# A minibinder against the small subunit of assimilatory nitrite reductase

The binder covered a patch of short strands and adjoining loops on the small subunit of assimilatory nitrite reductase (NAD(P)H) from Pseudomonadota. This surface mixed exposed backbone with polar and nonpolar side chains.

Target sequence: MSNLATDYPAETTPAHHEDWLPIGHLDDIPRQGARVVARPEGDDIAIFRTADDALFAIGNRCPHQGGPLDQGLVHGHRVTCPLHGWRIQLEQGEAVAPDQGCVPRFPIRRDDRGNLYVRLTPVDAVKDAPET

The starting design had 63 residues, arranged as an N-terminal loop followed by three helices.

Starting sequence: PPYLYPKEEQLKELIEFLKKNVEAGIKTIKEFIEYYEKEGNEENVRRLKKVLEVLEKEKAEQQ

Folding the sequences together gives this model.
Amino acid sequence: MSNLATDYPAETTPAHHEDWLPIGHLDDIPRQGARVVARPEGDDIAIFRTADDALFAIGNRCPHQGGPLDQGLVHGHRVTCPLHGWRIQLEQGEAVAPDQGCVPRFPIRRDDRGNLYVRLTPVDAVKDAPET
Amino acid sequence: PPYLYPKEEQLKELIEFLKKNVEAGIKTIKEFIEYYEKEGNEENVRRLKKVLEVLEKEKAEQQ
Repeated sequence: MSNLATDYPAETTPAHHEDWLPIGHLDDIPRQGARVVARPEGDDIAIFRTADDALFAIGNRCPHQGGPLDQGLVHGHRVTCPLHGWRIQLEQGEAVAPDQGCVPRFPIRRDDRGNLYVRLTPVDAVKDAPET
Repeated sequence: PPYLYPKEEQLKELIEFLKKNVEAGIKTIKEFIEYYEKEGNEENVRRLKKVLEVLEKEKAEQQ
């Protein structure tokens, strides 16, 4: 009951795993570029800004051999990994056929002032799955 | 808490990664430069030319 670990109930009281965490500003990310968000746990997150100003947050490790996706070629809504040229579709974090694999996707948003926020819990793919 | 990686650290990590196979790295960076030149993205061209310069020096030292 009086365990010091229970004096840190942030995970159990506020919705911290669902919180929008501030990570910077849109101006920090060049068009057709990316910046990296380090996490206390798990792989880094790559935040992409496309030429048409779409924002995507995905795991920064290519599903092939872990290449740094933030350094890849941003083309349309895809990124080409600098290692072996695997193309990852940014909306879903999936390799473009015939390659296979995926990276986690993270919710990202911006406010009226251009501030950026991310949630560290990946998007739940179950909500997008067909019901068959 | 999550934090934005310093821009300088991202560039250093790319260079160190590509030095592991400098010939392949040079070819890839030149292809990316060509793409961004056609797109008119001067910022990416400048960034990648700095990377290319470092890789070319590394290749020359490896002979």

All structures and outcomes here came from prediction, and none was measured. Each mutant was built on and compared with the reference, meaning the best design up to that point. Target residues are labelled as such, and all others belong to the binder.

## The N-terminal loop and the helical face

Tyr3 to Ile, together with Tyr36 to Val, ranked far lower than the starting design. Tyr3, in the N-terminal loop, had shared a backbone hydrogen bond with target Ala38. Tyr36, on helix 2, had rested against target Gln32 and Leu73 and hydrogen-bonded to the backbone of target Val74. The mutant could not be placed reliably. Valine lacks both ring and hydroxyl, a plausible cost, but the two mutations were not separated.

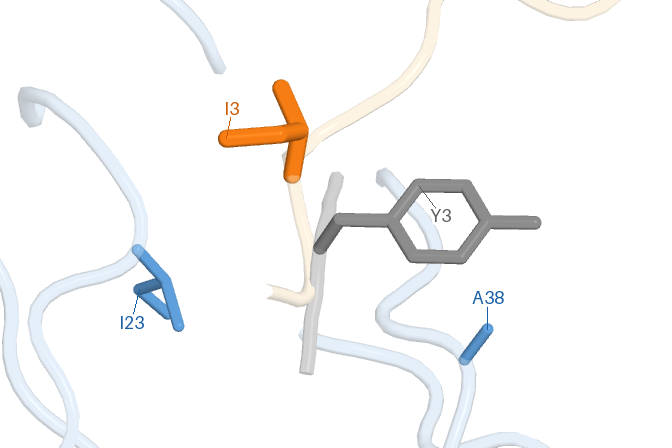
Tyr3 to Ile beside target Ile23 and Ala38, with the old side chain gray, the new one orange and target residues blue. Each close-up shows one of several predicted models, with close polar atoms joined by dashes; some don't hold up in repeat predictions, and the text doesn't count them.

Combining Phe17 to Asn with Asn41 to Asp made predicted affinity much lower. Phe17, on helix 1, had covered target Pro68 and Leu83, while Asn41, in the loop after helix 2, had hydrogen-bonded to target Gln32 and the backbone of target Arg31. No dependable complex emerged. Losing either a nonpolar ring or an amide donor could have been responsible.

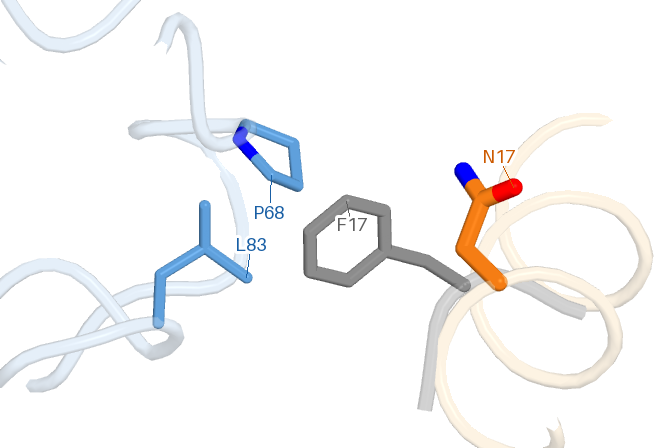
Phe17 to Asn, overlaid on the earlier pose, with target Pro68 and Leu83.

The mutant carrying Thr28 to Met and Glu39 to Ser ranked lower. On helix 2, Thr28 had touched target Pro82 and Glu39 had hydrogen-bonded to target Gln32. Methionine may have been too bulky, or serine too short, but the new arrangement was too uncertain to tell.

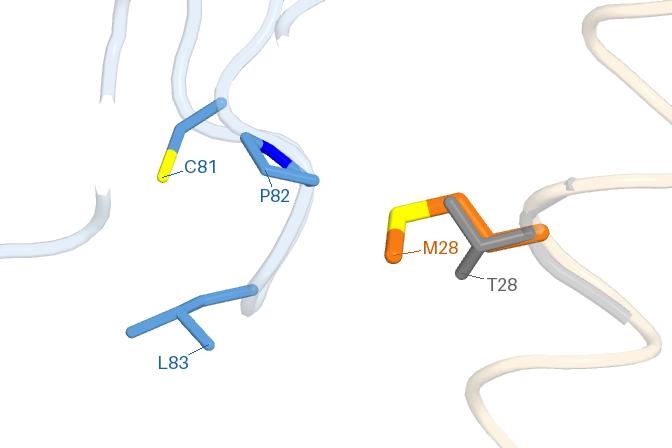
Thr28 to Met, overlaid on the earlier pose, with target Cys81, Pro82 and Leu83.

Leu14 to Val lowered predicted affinity sharply. The leucine had reached from helix 1 to target Gln71, and the mutant had no well-defined binding position. Valine is also nonpolar, but it is shorter and branches next to the backbone, so it may have weakened both the contact and the helix.

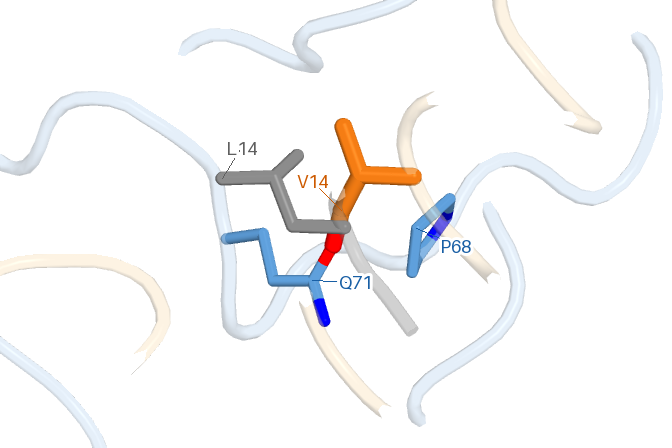
Leu14 to Val near target Pro68 and Gln71.

## Around target Gln32

With Glu39 to Lys, the design ranked far lower. The mutation replaced a hydrogen-bond acceptor for target Gln32 with a positively charged donor. That reversal probably suited the site poorly, although the lysine's own contacts could not be established.

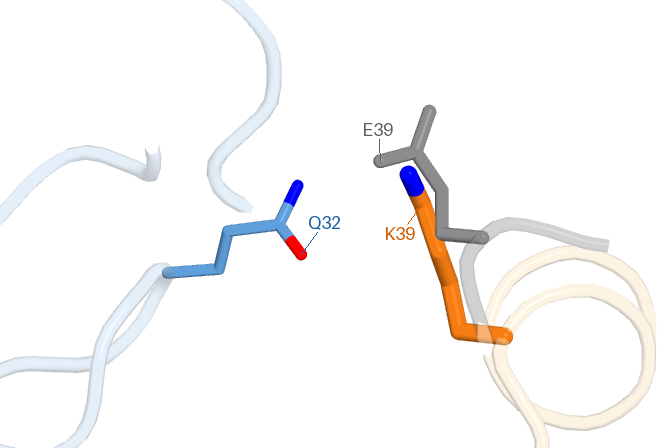
Glu39 to Lys beside target Gln32.

Asn41 to Glu gave a lower predicted affinity, and the binder's placement became unclear. Asparagine had bonded to target Gln32 and the backbone of target Arg31. Glutamate, like the earlier aspartate, adds negative charge and cannot donate a side-chain hydrogen bond, which suggested that this loop preferred a neutral amide.

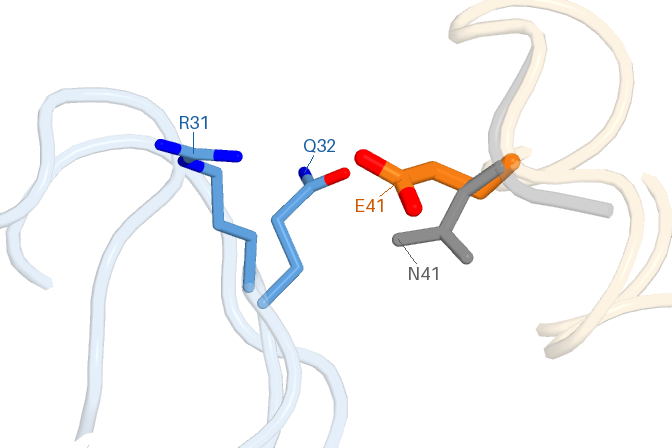
Asn41 to Glu, overlaid on the earlier pose, with target Arg31 and Gln32.

Glu39 to Leu ranked lower, leaving the starting design as the reference. The model offered no trustworthy contacts, but a leucine side chain cannot hydrogen-bond to target Gln32. Taken with serine and lysine, it pointed to a need for a long acceptor here.

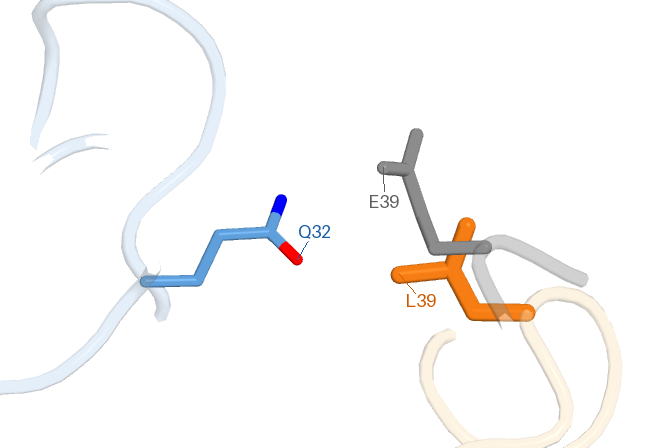
Glu39 to Leu beside target Gln32.

## The target strand at Arg35 and the helix contacts

Pro6 to Trp ranked higher and became the reference. In the N-terminal loop, proline had only grazed target Arg35, whereas tryptophan lay against target Ile23, Arg35 and Val37. The broad ring probably buried enough surface to offset losses nearby: Leu4 left target Asp28, Tyr5 stopped leaning on target Val36, and Gln10 lost its hydrogen bond to that valine's backbone.

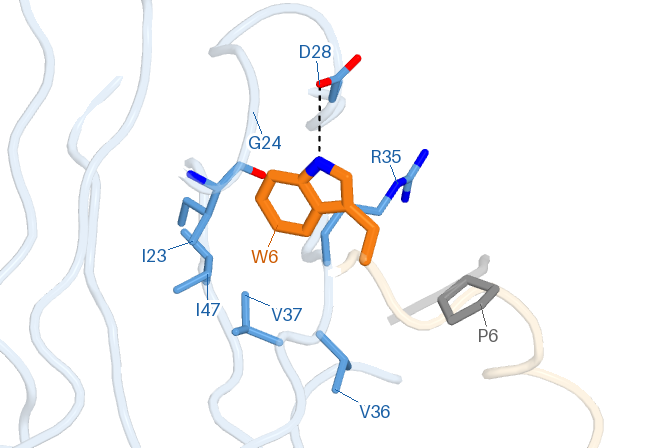
Pro6 to Trp, with the old binder overlaid on the new pose, near target Ile23, Asp28, Arg35 and Val37.

Predicted affinity for Lys7 to Asp plus Leu14 to Asn was far lower. In the new reference, Lys7 at the start of helix 1 had contacted target Val36, shared a backbone hydrogen bond with it and formed a salt bridge with target Asp44. Leu14 had met target Gln71 and Pro82. Charge repulsion and lost nonpolar contact were both plausible causes, with no reliable structure to distinguish them.

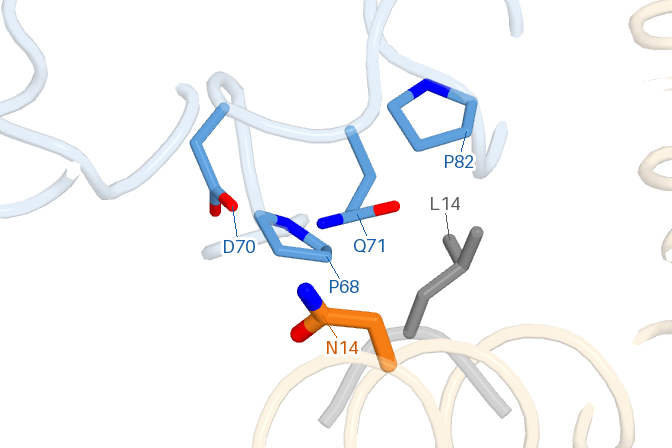
Leu14 to Asn among target Pro68, Asp70, Gln71 and Pro82.

Changing Asn44 to Ser left the design ranked far lower. From helix 3, the asparagine had hydrogen-bonded to the backbone of target Gln32. Serine may have been too short to span that gap, though the mutant's docking remained unresolved.

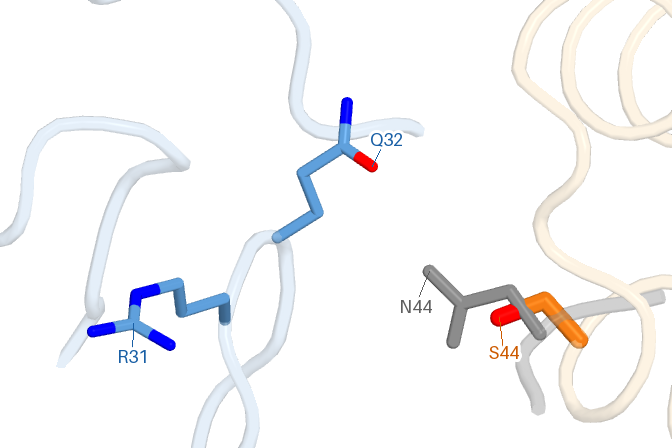
Asn44 to Ser beside target Arg31 and Gln32.

Tyr36 to Asn brought a large drop in predicted affinity, with no convincing bound arrangement. A small amide was unlikely to cover target Gln32 and Leu73 while reaching the backbone of target Val74, as tyrosine had done.

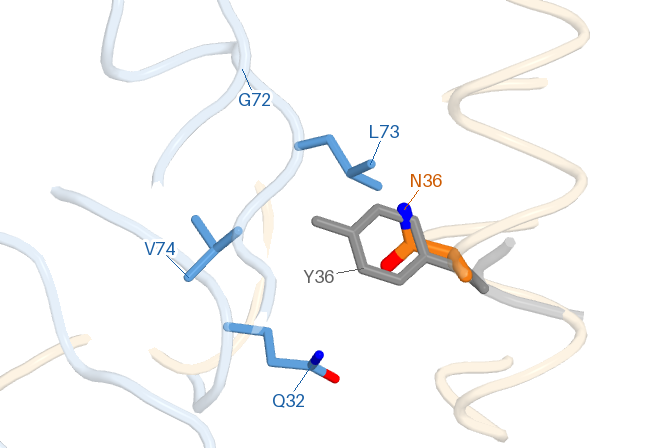
Tyr36 to Asn, overlaid on the earlier pose, with target Gln32, Gly72, Leu73 and Val74.

## Near target Ala38 and Pro82

The Tyr5 to Trp mutant ranked lower. This loop tyrosine had sat against target Ala38, while tryptophan merely brushed target Val36, Val37 and Ala38. The larger ring apparently found no snug fit here.

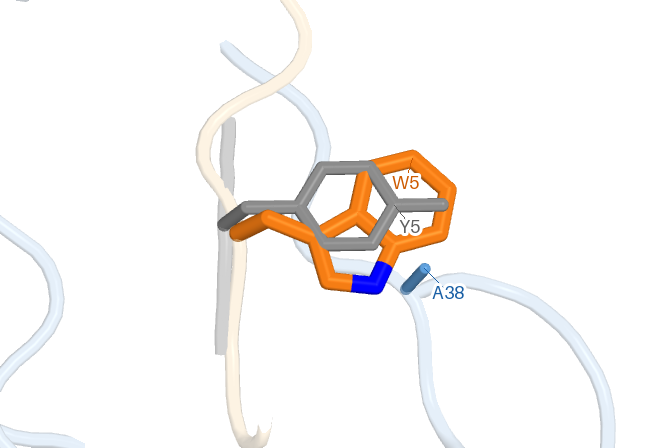
Tyr5 to Trp beside target Ala38.

Tyr5 to Lys, paired with Thr28 to Asn, gave a higher predicted affinity, and both were carried forward. In place of tyrosine's contact with target Ala38, Lys5 formed a salt bridge with target Asp44 and lay along target Val36. It also made backbone hydrogen bonds to target Arg35 and Val36, as Tyr5 had in the starting design. Where Thr28 had simply touched target Pro82, Asn28 hydrogen-bonded to the backbone of target Pro82 and Leu83. Both sites gained complementary polar partners, so neither mutation could take the credit alone.

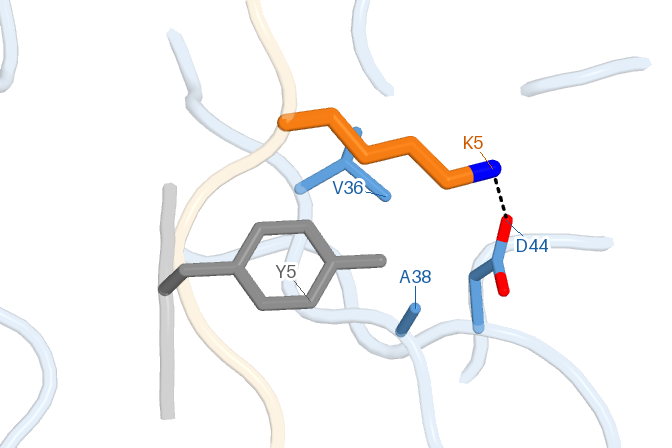
Tyr5 to Lys, with the old binder overlaid on the new pose, near target Val36, Ala38 and Asp44.

## The aromatic side chains of helices 1 and 2

Phe32 to Ile ranked lower than this reference. The helix 2 ring had spanned target Gly72, Leu73, Thr80 and Pro82, while isoleucine reached only target Leu73 and Pro82. Breadth seemed to matter as well as nonpolar character.

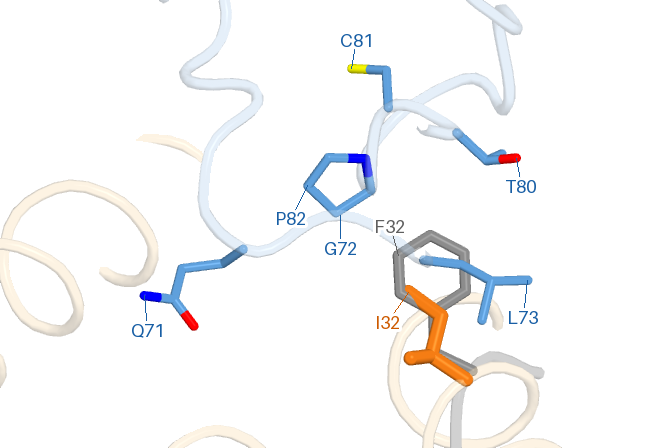
Phe32 to Ile among target Gly72, Leu73, Thr80 and Pro82.

For Phe17 to Ala with Glu39 to Ser, predicted affinity was lower. Phe17 had covered target Gly66, Gly67, Pro68 and Leu83, of which alanine kept only the leucine. Ser39 scarcely reached target Gln32, and the hydrogen bond was gone. Either shortening could have explained the decline.

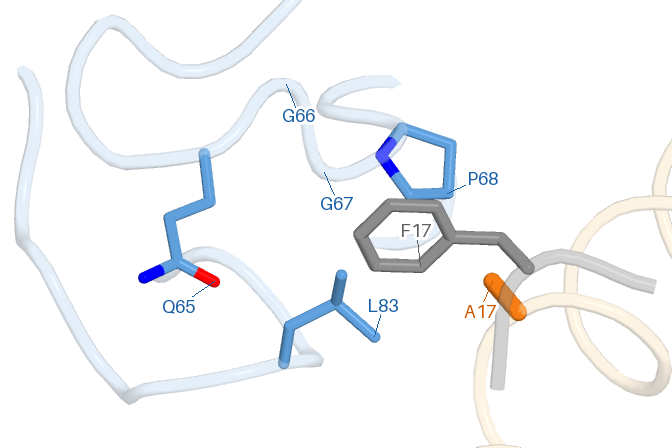
Phe17 to Ala near target Gly66, Gly67, Pro68 and Leu83.

Gln10 to Met and Phe32 to Ser together ranked far lower. Gln10, on helix 1, had touched target Val36 and hydrogen-bonded to target Asp70. Methionine cannot donate that bond, and serine offers little to replace the ring over target Leu73 and Pro82. The modelled complex was too doubtful to apportion the loss.

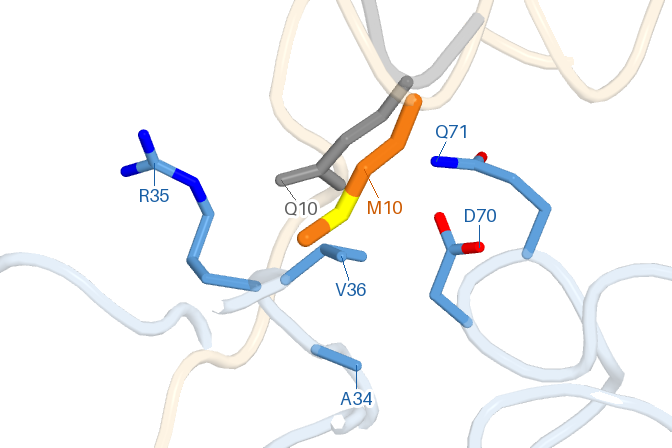
Gln10 to Met, overlaid on the earlier pose, with target Ala34, Arg35, Val36 and Asp70.

Tyr36 to Phe lowered predicted affinity. The ring still met target Gln32 and Leu73, but without the hydroxyl the bond to the backbone of target Val74 disappeared. Gln10 also lost its bond to target Asp70. The hydroxyl therefore appeared to contribute something that the ring alone could not.

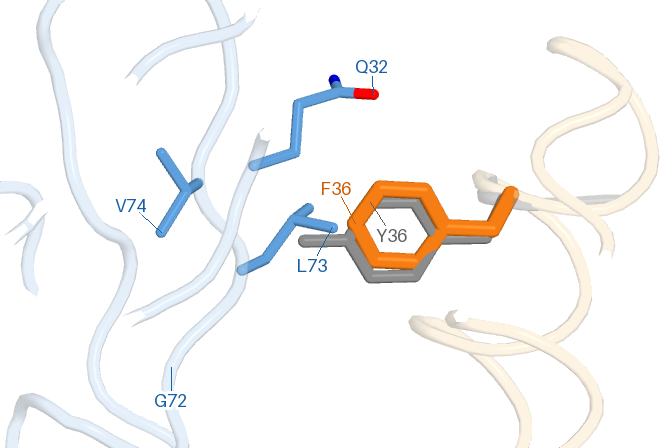
Tyr36 to Phe with target Gln32, Gly72, Leu73 and Val74.

## The start of helix 1

Lys7 to Pro ranked higher and was kept in the reference. By this stage Lys7 only skimmed target Arg35, and Lys5 supplied the salt bridge to target Asp44. Proline settled against target Arg35, while Tyr3 and Lys5 both gained contact with target Ala38. Proline is often well tolerated at the start of a helix, and its rigidity may have steadied the preceding loop.

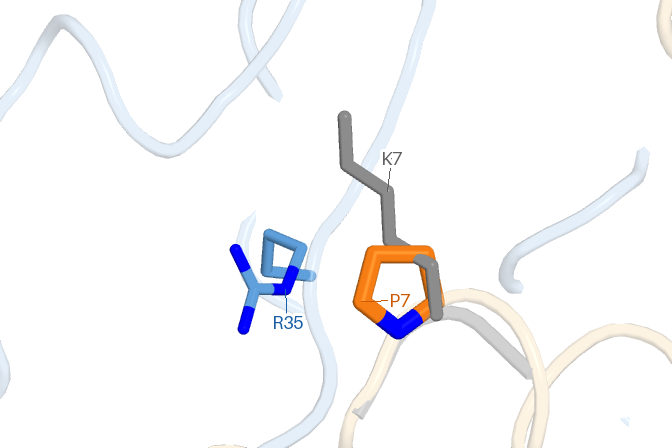
Lys7 to Pro beside target Arg35.

After Gln10 to Lys, predicted affinity was far lower. Glutamine had lain against target Arg35 and Val36, hydrogen-bonding to target Asp70 and the backbone of target Ala34 and Val36. Lysine still touched target Val36 and made a salt bridge with target Asp70, but lost the backbone bonds. Elsewhere, Pro2 left target Leu21 and Arg39, Tyr3 traded packing against target Ala38 for target Leu21, and Glu43 met target Pro30. The charge pair apparently could not replace the amide's network.

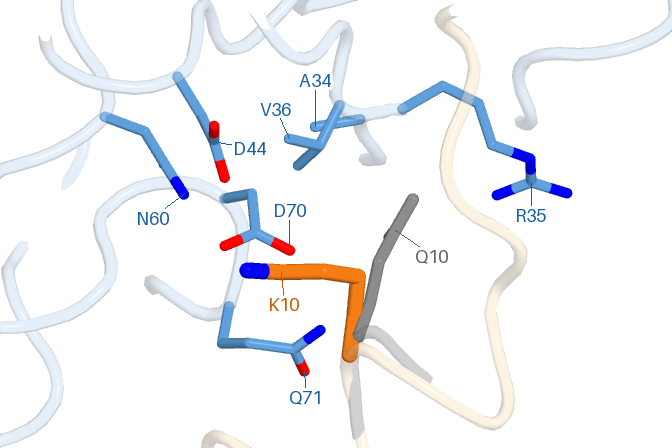
Gln10 to Lys among target Ala34, Arg35, Val36 and Asp70.

## The whole interface

The best design carried Tyr5 to Lys, Pro6 to Trp, Lys7 to Pro and Thr28 to Asn. It ranked far higher than the start, and its interface was predicted with confidence.

Final sequence: PPYLKWPEEQLKELIEFLKKNVEAGIKNIKEFIEYYEKEGNEENVRRLKKVLEVLEKEKAEQQ

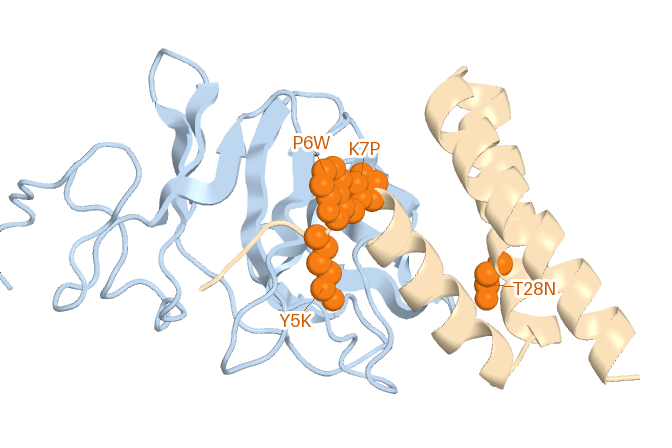
The final complex, with the target pale blue, the binder pale orange and side chains that differ from the start as orange spheres.

The predictions favored an N-terminal loop bonded to the backbone of target Val36 and Ala38, with tryptophan at binder position 6 and proline at 7. The tryptophan's early contacts were not evident in the final model, so its lasting role was uncertain. Lys5, facing target Asp44, and Asn28, facing the backbone of target Pro82 and Leu83, were favored as a pair.

Across the helices and their connecting loops, the models preferred leucine at 14, a broad ring at 32 and probably at 17, and tyrosine with its hydroxyl at 36. They also favored amides at 10, 41 and 44, and glutamate at 39. The changes to avoid were shrinking these side chains, replacing the amides at 10 or 41 with charged groups, putting lysine or leucine at 39, and enlarging the ring at 5.